Tuning a minibinder against a neocarzinostatin family protein

The target is a neocarzinostatin family protein from Streptosporangiaceae, possibly one domain of it: MRVLSSTAALTAAGIVAVTGAPAHADAVNLGATVQPGAEVFLTEELVPTAPYKGKVLVKLENNGVPTEIKISNCKGRYLGAVSIIANDHAPYVAADPDTAPACIRFKVKNLGTTPAAIVGAGYF

The starting binder: QIQFDFSRPRLREGAKRLQQEIRQLRRQFMEENAGRGLSEEDLILEFQKRHMPDFMRRLYELARQ

Co-folded model of the target and the binder:
């Protein structure tokens, strides 16, 4: 979330829908430099601050390579994944579990052949 | 597992075309389905379930050329 009330520039970003995550109480910054073919955790363990009300989303801001985002609970159980082509910055659903997880982590895999900075936000 | 080598010009250009196609198709999908009463998150999920497997398959096919 950008600084809201001081500037009119926020209305031009199309992220007015992110002036608070829409249905989510929690957001996390995602960022890592990921080696080709490597899969790494993007986050520590994340405990939702409110009851889970929706899907776990990801929106990448920099992904110069094809990228896979995977969601697990904090015991390593798979909850969902999404593959995103290079330079696609649209929001995607990474997980939609039937039962609200108490704790999650984001993982990223670099599907390209060069190191890449993968940067974005997660909403949960 | 296949890794995508974007130093290859045909793969890089083919991937750019796929990116443009998905962007256009996403815009079209959201516009055509706006009146269905679904949340934005539900529409995103429906779009990705319907179309992303095909785009990823096509990207893998390009990578094999």
């Amino acid at each position: 979330m950008r600084v809201l009330s001081s500037t009119a520039a926020l209305t031009a970003a199309g992220i007015v829908a992110v002036t608070g995550a829409p249905a989510h109480a929690d957001a996390v910054n995602l960022g890592a430099t990921v080696q080709p073919g490597a899969e790494v955790f993007l986050t520590e363990e994340l405990v939702p601050t409110a009851p889970y009300k929706g899907k776990v989303l990801v929106k990448l801001e920099n992904n110069g390579v094809p990228t896979e985002i995977k969601i697990s609970n904090c015991k390593g159980r798979y909850l969902g994944a999404v593959s995103i082509i290079a330079n696609d910055h649209a929001p995607y659903v990474a997980a939609d579990p039937d039962t609200a997880p108490a704790c999650i982590r984001f993982k990223v895999k670099n599907l390209g052949t060069t190191p890449a900075a993968i940067v974005g936000a997660g909403y949960f | 597992q296949i890794q995508f080598d974007f130093s290859r010009p045909r793969l890089r250009e083919g991937a750019k075309r796929l990116q443009q196609e998905i962007r256009q198709l996403r815009r079209q999908f959201m516009e055509e389905n706006a009146g269905r009463g679904l949340s934005e998150e539900d529409l995103i999920l429906e779009f990705q379930k319907r179309h992303m497997p095909d785009f990823m398959r096509r990207l893998y096919e390009l990578a094999r050329q």

Every structure and effect described here comes from computational prediction, not measurement.

1. In the starting binder, our first parent, L18 on helix 1 only grazes target I85. Does L18->M hurt or help binding? Prediction: It helps, and this mutant becomes the parent. M18 also just grazes I85, but binder I22 now packs against that residue, while binder I44 loses target V93. Any benefit may be indirect, since the edited residue's own contacts do not explain it.

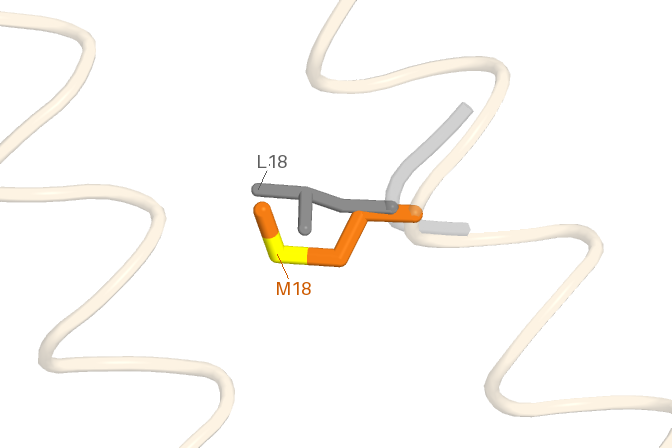
L18->M, with the old side chain gray and the new one orange; target residues, blue in close-ups, are too distant to appear here. Throughout, dashed lines are the polar contacts of just the one model drawn; some don't hold up in repeat predictions, and the text doesn't count them.

2. Binder D5 hydrogen-bonds to target T113, I22 rests on target I85, E40 has no steady partner, and I44 lies against target P91 and Y92. How do D5->L, I22->V, E40->N and I44->F together change affinity? Prediction: They probably lower it sharply. No reliable bound arrangement emerges. Leucine cannot make the aspartate's hydrogen bond and phenylalanine may crowd its site, but no single edit can be blamed.

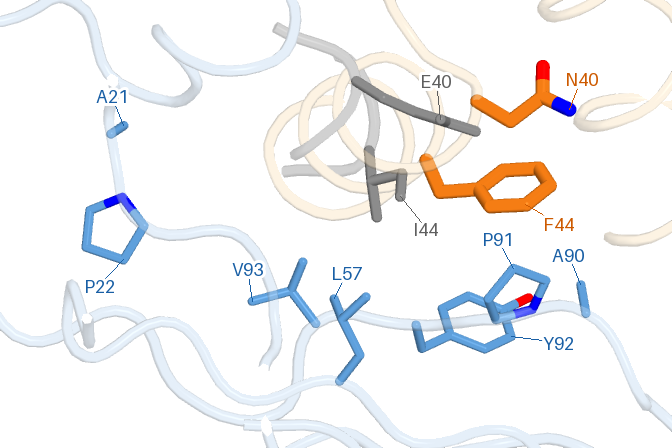
I44->F and E40->N, with target residues including P91, Y92 and V93.

3. Suppose your budget covers only mutants that improve binding. Does I22->K, which replaces a side chain packed against target I85, qualify? Prediction: It doesn't; binding goes down. K22 forms a salt bridge with target D88 and a hydrogen bond to target Y92, but binder R26 loses those same interactions. The binder seems to give up hydrophobic packing merely to exchange one positive partner for another.

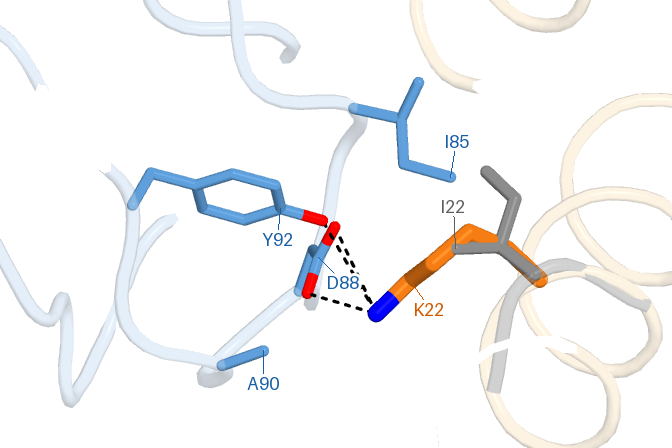
I22->K beside target I85, D88, A90 and Y92.

4. Binder M18 brushes target I85, and I22 packs against it. Does combining M18->L with I22->K hurt or help binding? Prediction: It hurts. L18 remains peripheral, and K22 again takes target D88 and Y92 from binder R26. This time the lysine also packs against I85, so losing that contact is unlikely to be the whole explanation.

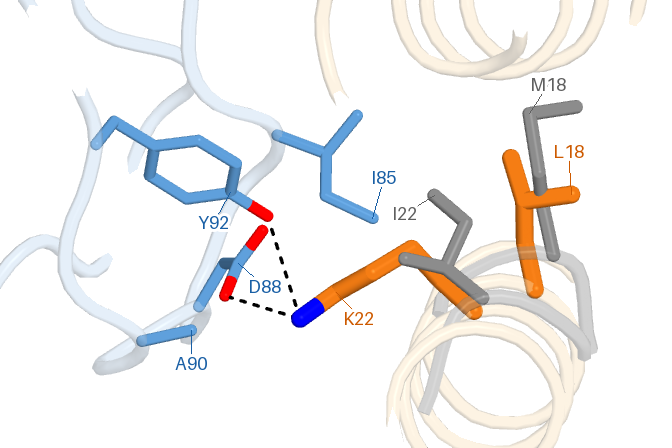
I22->K and M18->L near target I85, D88, A90 and Y92.

5. Binder Q48, on helix 2, lies against target Y92 and V93 and hydrogen-bonds to the V93 backbone. How does Q48->M change affinity? Prediction: It probably lowers it greatly. The binder can no longer be placed with confidence. Methionine is similar in size but lacks the amide, which suggests that this site needs a hydrogen bond as well as packing.

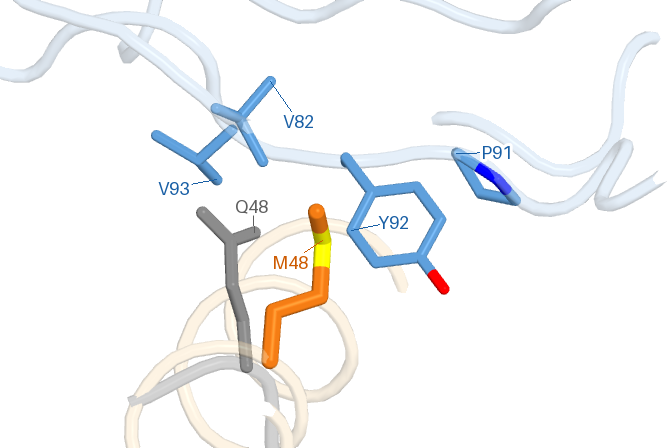
Q48->M laid onto the parent's pose, with target V82, P91, Y92 and V93.

6. Binder I2 makes glancing contact with target L111, while E41 hydrogen-bonds to target H24 and leans on target L57. Do I2->L and E41->F earn a place in your budget? Prediction: They don't; binding falls steeply. The bound position becomes uncertain. The leucine edit is conservative, so replacing a hydrogen-bonding carboxylate with an aromatic ring is the likelier cause, though it is not tested alone.

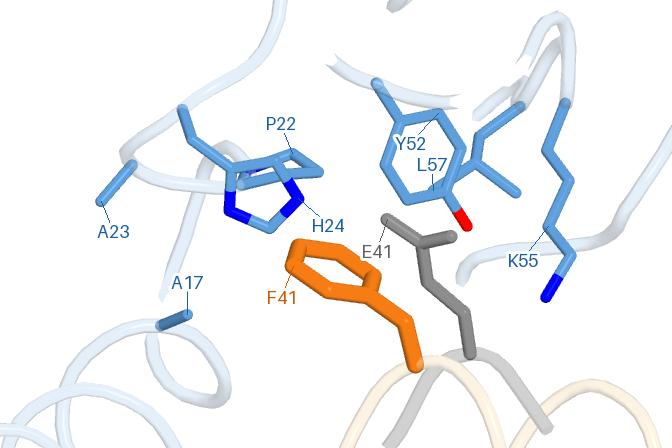
E41->F among target residues including H24, K55 and L57.

7. Binder F4 packs against target P66 and L111 and pairs its backbone with target L111 and T113. Binder L45 sits on target K55, V93 and D96, while I2 skims target L111 and E40 has no lasting contact. Do I2->L, F4->D, E40->R and L45->P hurt or help binding? Prediction: They hurt badly. No convincing complex forms. A charge on a hydrophobic patch and a proline within helix 2 are both plausible causes.

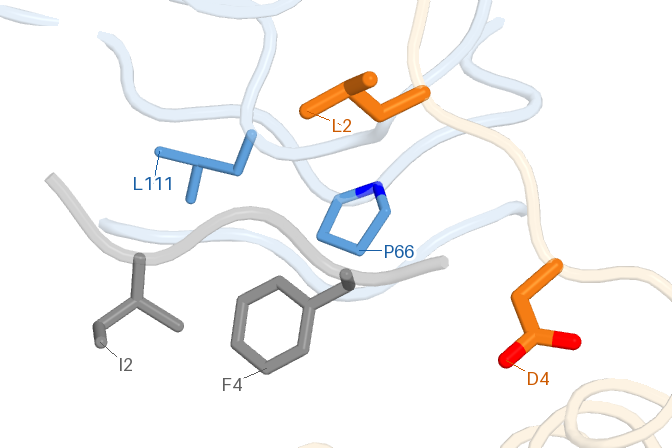
F4->D and I2->L laid onto the parent's pose, with target P66 and L111.

8. Binder L59 nestles against target P66 and I85, and E40 has no regular partner. How do E40->D and L59->F change affinity? Prediction: They probably lower it by a wide margin. D40 grazes target T19, and F59 adds target A86 to the leucine's contacts. Despite further packing gains nearby, binder F4 loses its backbone bonds to target L111 and T113 and its packing against L111. The larger ring may push the binder's N-terminal loop out of place.

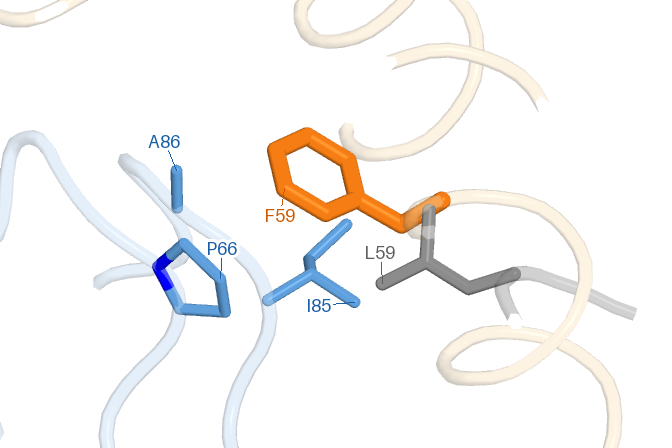
L59->F with target P66, I85 and A86.

9. Binder M18 lightly touches target I85, and E40 holds nothing steadily. Is a mutant with M18->L and E40->Q worth paying for? Prediction: It isn't; binding goes down. L18 keeps the light touch, and Q40 packs against target V18. Undoing the helpful methionine edit may account for the decline, although the glutamine's share is unknown.

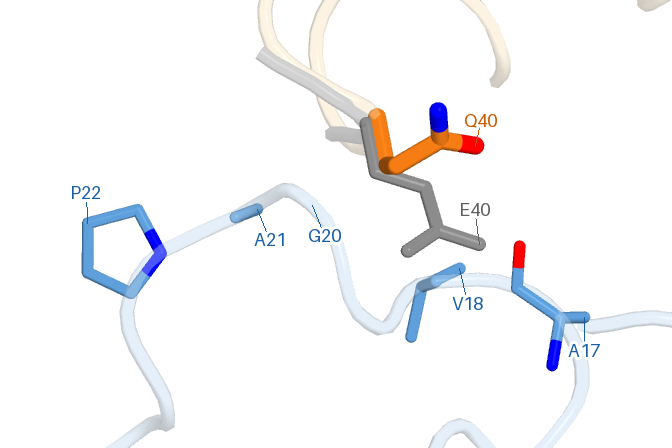
E40->Q with target A17, V18, G20, A21 and P22.

10. Binder E41 reaches target H24 and L57, and L45 covers target K55, V93 and D96. Do E41->D and L45->N hurt or help binding? Prediction: They hurt a great deal. The mutant has no dependable placement. Aspartate keeps the charge but may be too short to reach the histidine, while asparagine gives up leucine's hydrophobic surface. Either could be responsible.

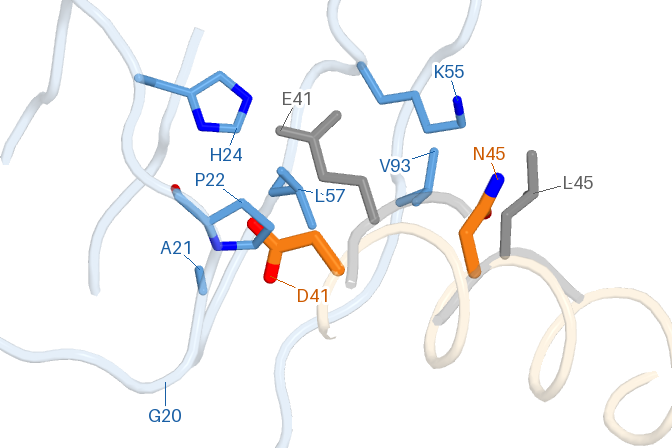
E41->D and L45->N laid onto the parent's pose, near target H24, K55, L57 and V93.

11. Binder Q1 just reaches target K109, while Q48 packs against target Y92 and V93 and bonds to the latter's backbone. How do Q1->E and Q48->V change affinity? Prediction: They probably lower it sharply. The complex is too uncertain to read contacts from. Valine, like methionine, has no side-chain donor for that bond, which fits a need for glutamine, though Q1->E may contribute.

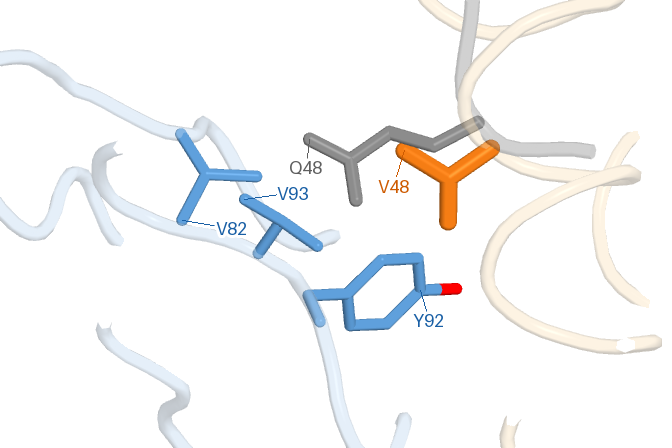
Q48->V with target V82, Y92 and V93.

12. On helix 1, binder A15 skims target I85 and I22 packs against it. Do A15->N and I22->K qualify for your budget? Prediction: They qualify; binding goes up, and both edits pass into the new parent. N15 packs against target A86 and hydrogen-bonds to its backbone. K22 again replaces binder R26 at target D88 and Y92, and binder Q1 gains a hydrogen bond to target K109. Since I22->K alone sets the same parent back, A15->N appears to make the difference, perhaps by anchoring helix 1 at another point.

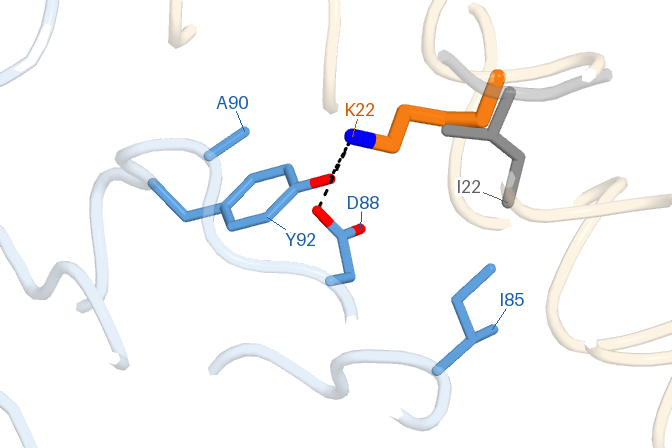
I22->K with target I85, D88, A90 and Y92.

13. Binder Q3 loosely contacts target P36, G37 and L111 through T113, while F4 packs against target P66 and L111. Binder M18 grazes target I85, and Y60 has no steady contact. Do Q3->L, F4->M, M18->L and Y60->R hurt or help binding? Prediction: They help, and all four are carried forward. L3 settles against target P36, G37, L111 and G112. M4 stops packing against L111 but keeps P66 and the backbone pairing, and binder F6 gains a backbone hydrogen bond to T113. L18 and R60 make only marginal contact. A better-seated loop is a reasonable explanation, though no edit is isolated.

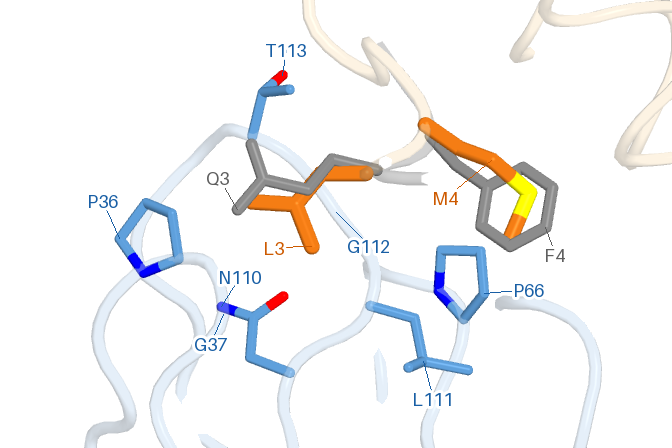
F4->M and Q3->L, with target residues including P36, G37, P66, L111 and T113.

14. Binder L18 sits at the edge of target I85, and L59 packs against target P66 and I85. How do L18->F and L59->H change affinity? Prediction: They probably lower it greatly. No trustworthy binding geometry is found. A polar ring may suit this hydrophobic spot poorly. Both mutants with a ring at binder position 59 fare badly, although each carries a second edit.

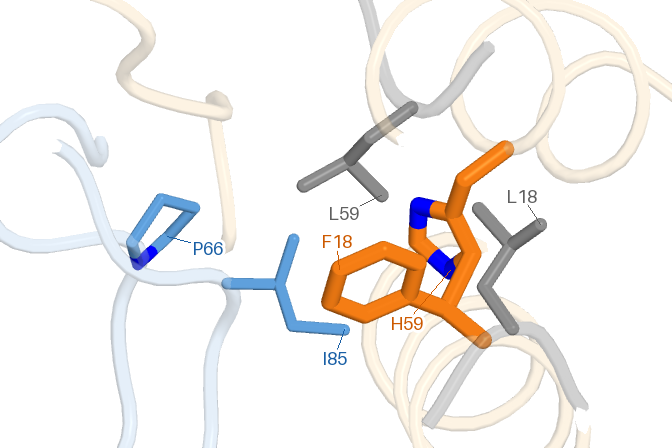
L59->H and L18->F laid onto the parent's pose, with target P66 and I85.

15. Binder L3 covers the patch around target P36 and L111, K22 holds target D88 and Y92, L45 meets target K55, V93 and D96, and M52 rests on target Y92. Do L3->Q, K22->L, L45->F and M52->G deserve funding? Prediction: They don't; binding drops steeply. The binder finds no well-defined position. Together the edits remove a salt bridge, reshape several packing sites and put a flexible glycine in a helix, so the cause cannot be singled out.

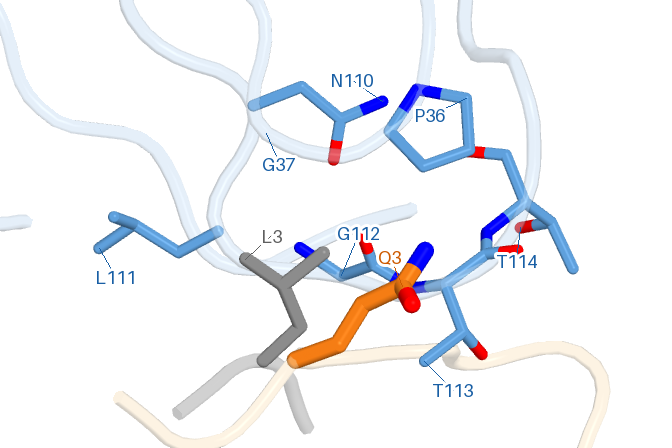
L3->Q laid onto the parent's pose, near target P36, G37, L111 and G112.

16. Binder Q1 hydrogen-bonds to target K109, and F6 packs against target P66 and A86 with a backbone bond to target T113. Binder D42 forms a salt bridge with target K55, and M52 touches target Y92. Do Q1->D, F6->I, D42->Q and M52->V hurt or help binding? Prediction: They hurt. V52 retains Y92, but D1 loses its partner, I6 keeps only A86, and Q42 hardly reaches K55. Binder M4 also loses its backbone bond to T113. A looser loop and the missing salt bridge may both matter.

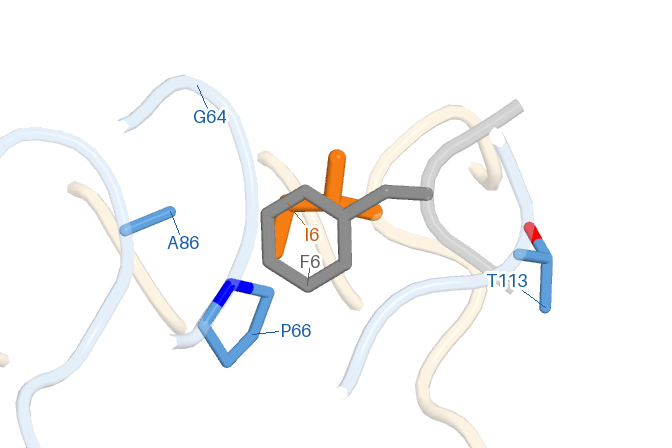
F6->I with target G64, P66, A86 and T113.

17. Binder L45 lies against target K55, V93 and D96. How does L45->Q change affinity? Prediction: It probably lowers it sharply. Q45 keeps all these neighbors and even adds a hydrogen bond to D96, while binder L3 loses target G112 and binder F6 loses its bond to target T113. The new bond probably cannot repay the cost of taking an amide out of water and placing it where leucine packs.

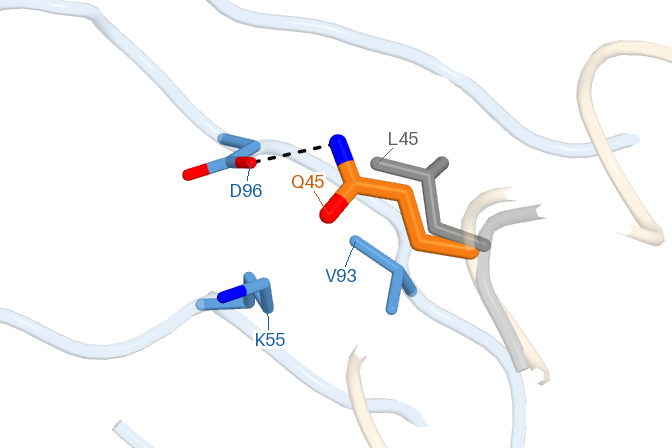
L45->Q with target K55, V93 and D96.

18. Binder N15 packs against target A86 and hydrogen-bonds to its backbone. Does N15->F qualify as an improvement? Prediction: It doesn't; binding goes far down. The way the binder docks becomes unclear. Phenylalanine cannot make that bond and may be too bulky, which supports a role for a small polar side chain here.

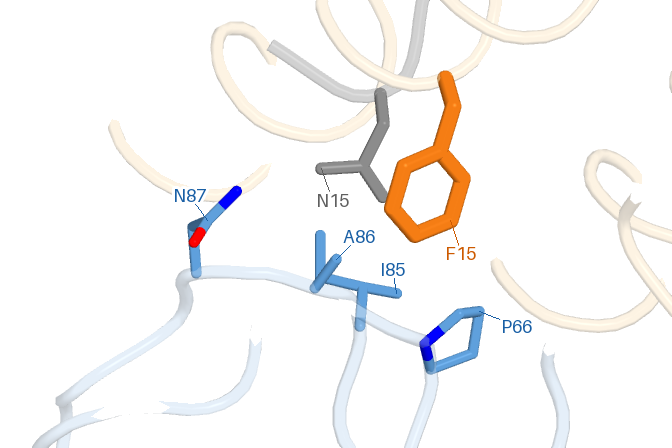
N15->F with target P66, I85, A86 and N87.

The best design is mutant 13, which has a confidently modelled interface and is predicted to bind far better than the start. It carries Q3->L, F4->M, A15->N, I22->K and Y60->R, with position 18 back at leucine.

Its sequence: QILMDFSRPRLREGNKRLQQEKRQLRRQFMEENAGRGLSEEDLILEFQKRHMPDFMRRLRELARQ

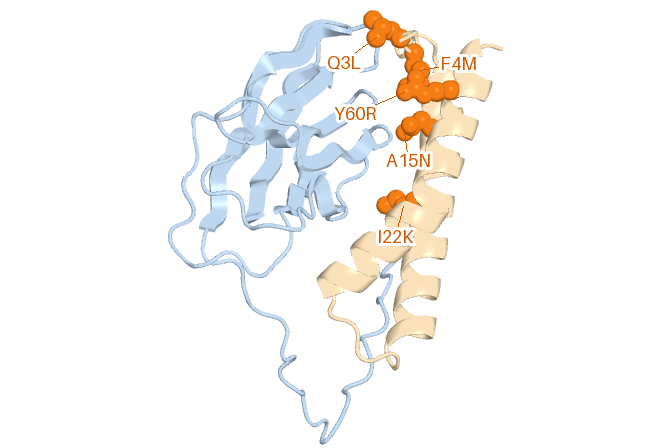
The whole final complex, with the target pale blue, the binder pale orange and side chains that differ from the start as orange spheres.

What does this target want from a binder? The predictions favor an N-terminal loop whose backbone pairs with target L111 and T113. Hydrophobic side chains accompany it: binder L3 against target P36 and L111, and binder M4 and F6 against target P66. Binder Q1 and D5 add hydrogen bonds, though all the loop edits are tested only in combination.

On helix 1, they favor asparagine at position 15, bonding to the backbone of target A86. A positive side chain pairs with target D88, but binder R26 can already do this, and K22 appears in an improved design only alongside N15.

On helix 2, the clearest preferences are glutamine at 48, bonding to the backbone of target V93, and leucine at 45. Combined edits give weaker support for keeping binder E41 at target H24, binder D42 at target K55, and binder L59 at target P66 and I85.

The predictions disfavor hydrophobic replacements for binder N15 and Q48, polar replacements for L45 and, less certainly, rings at positions 41 and 59. Extra contacts appear to be a poor bargain when they come at the cost of the loop's backbone hydrogen bonds.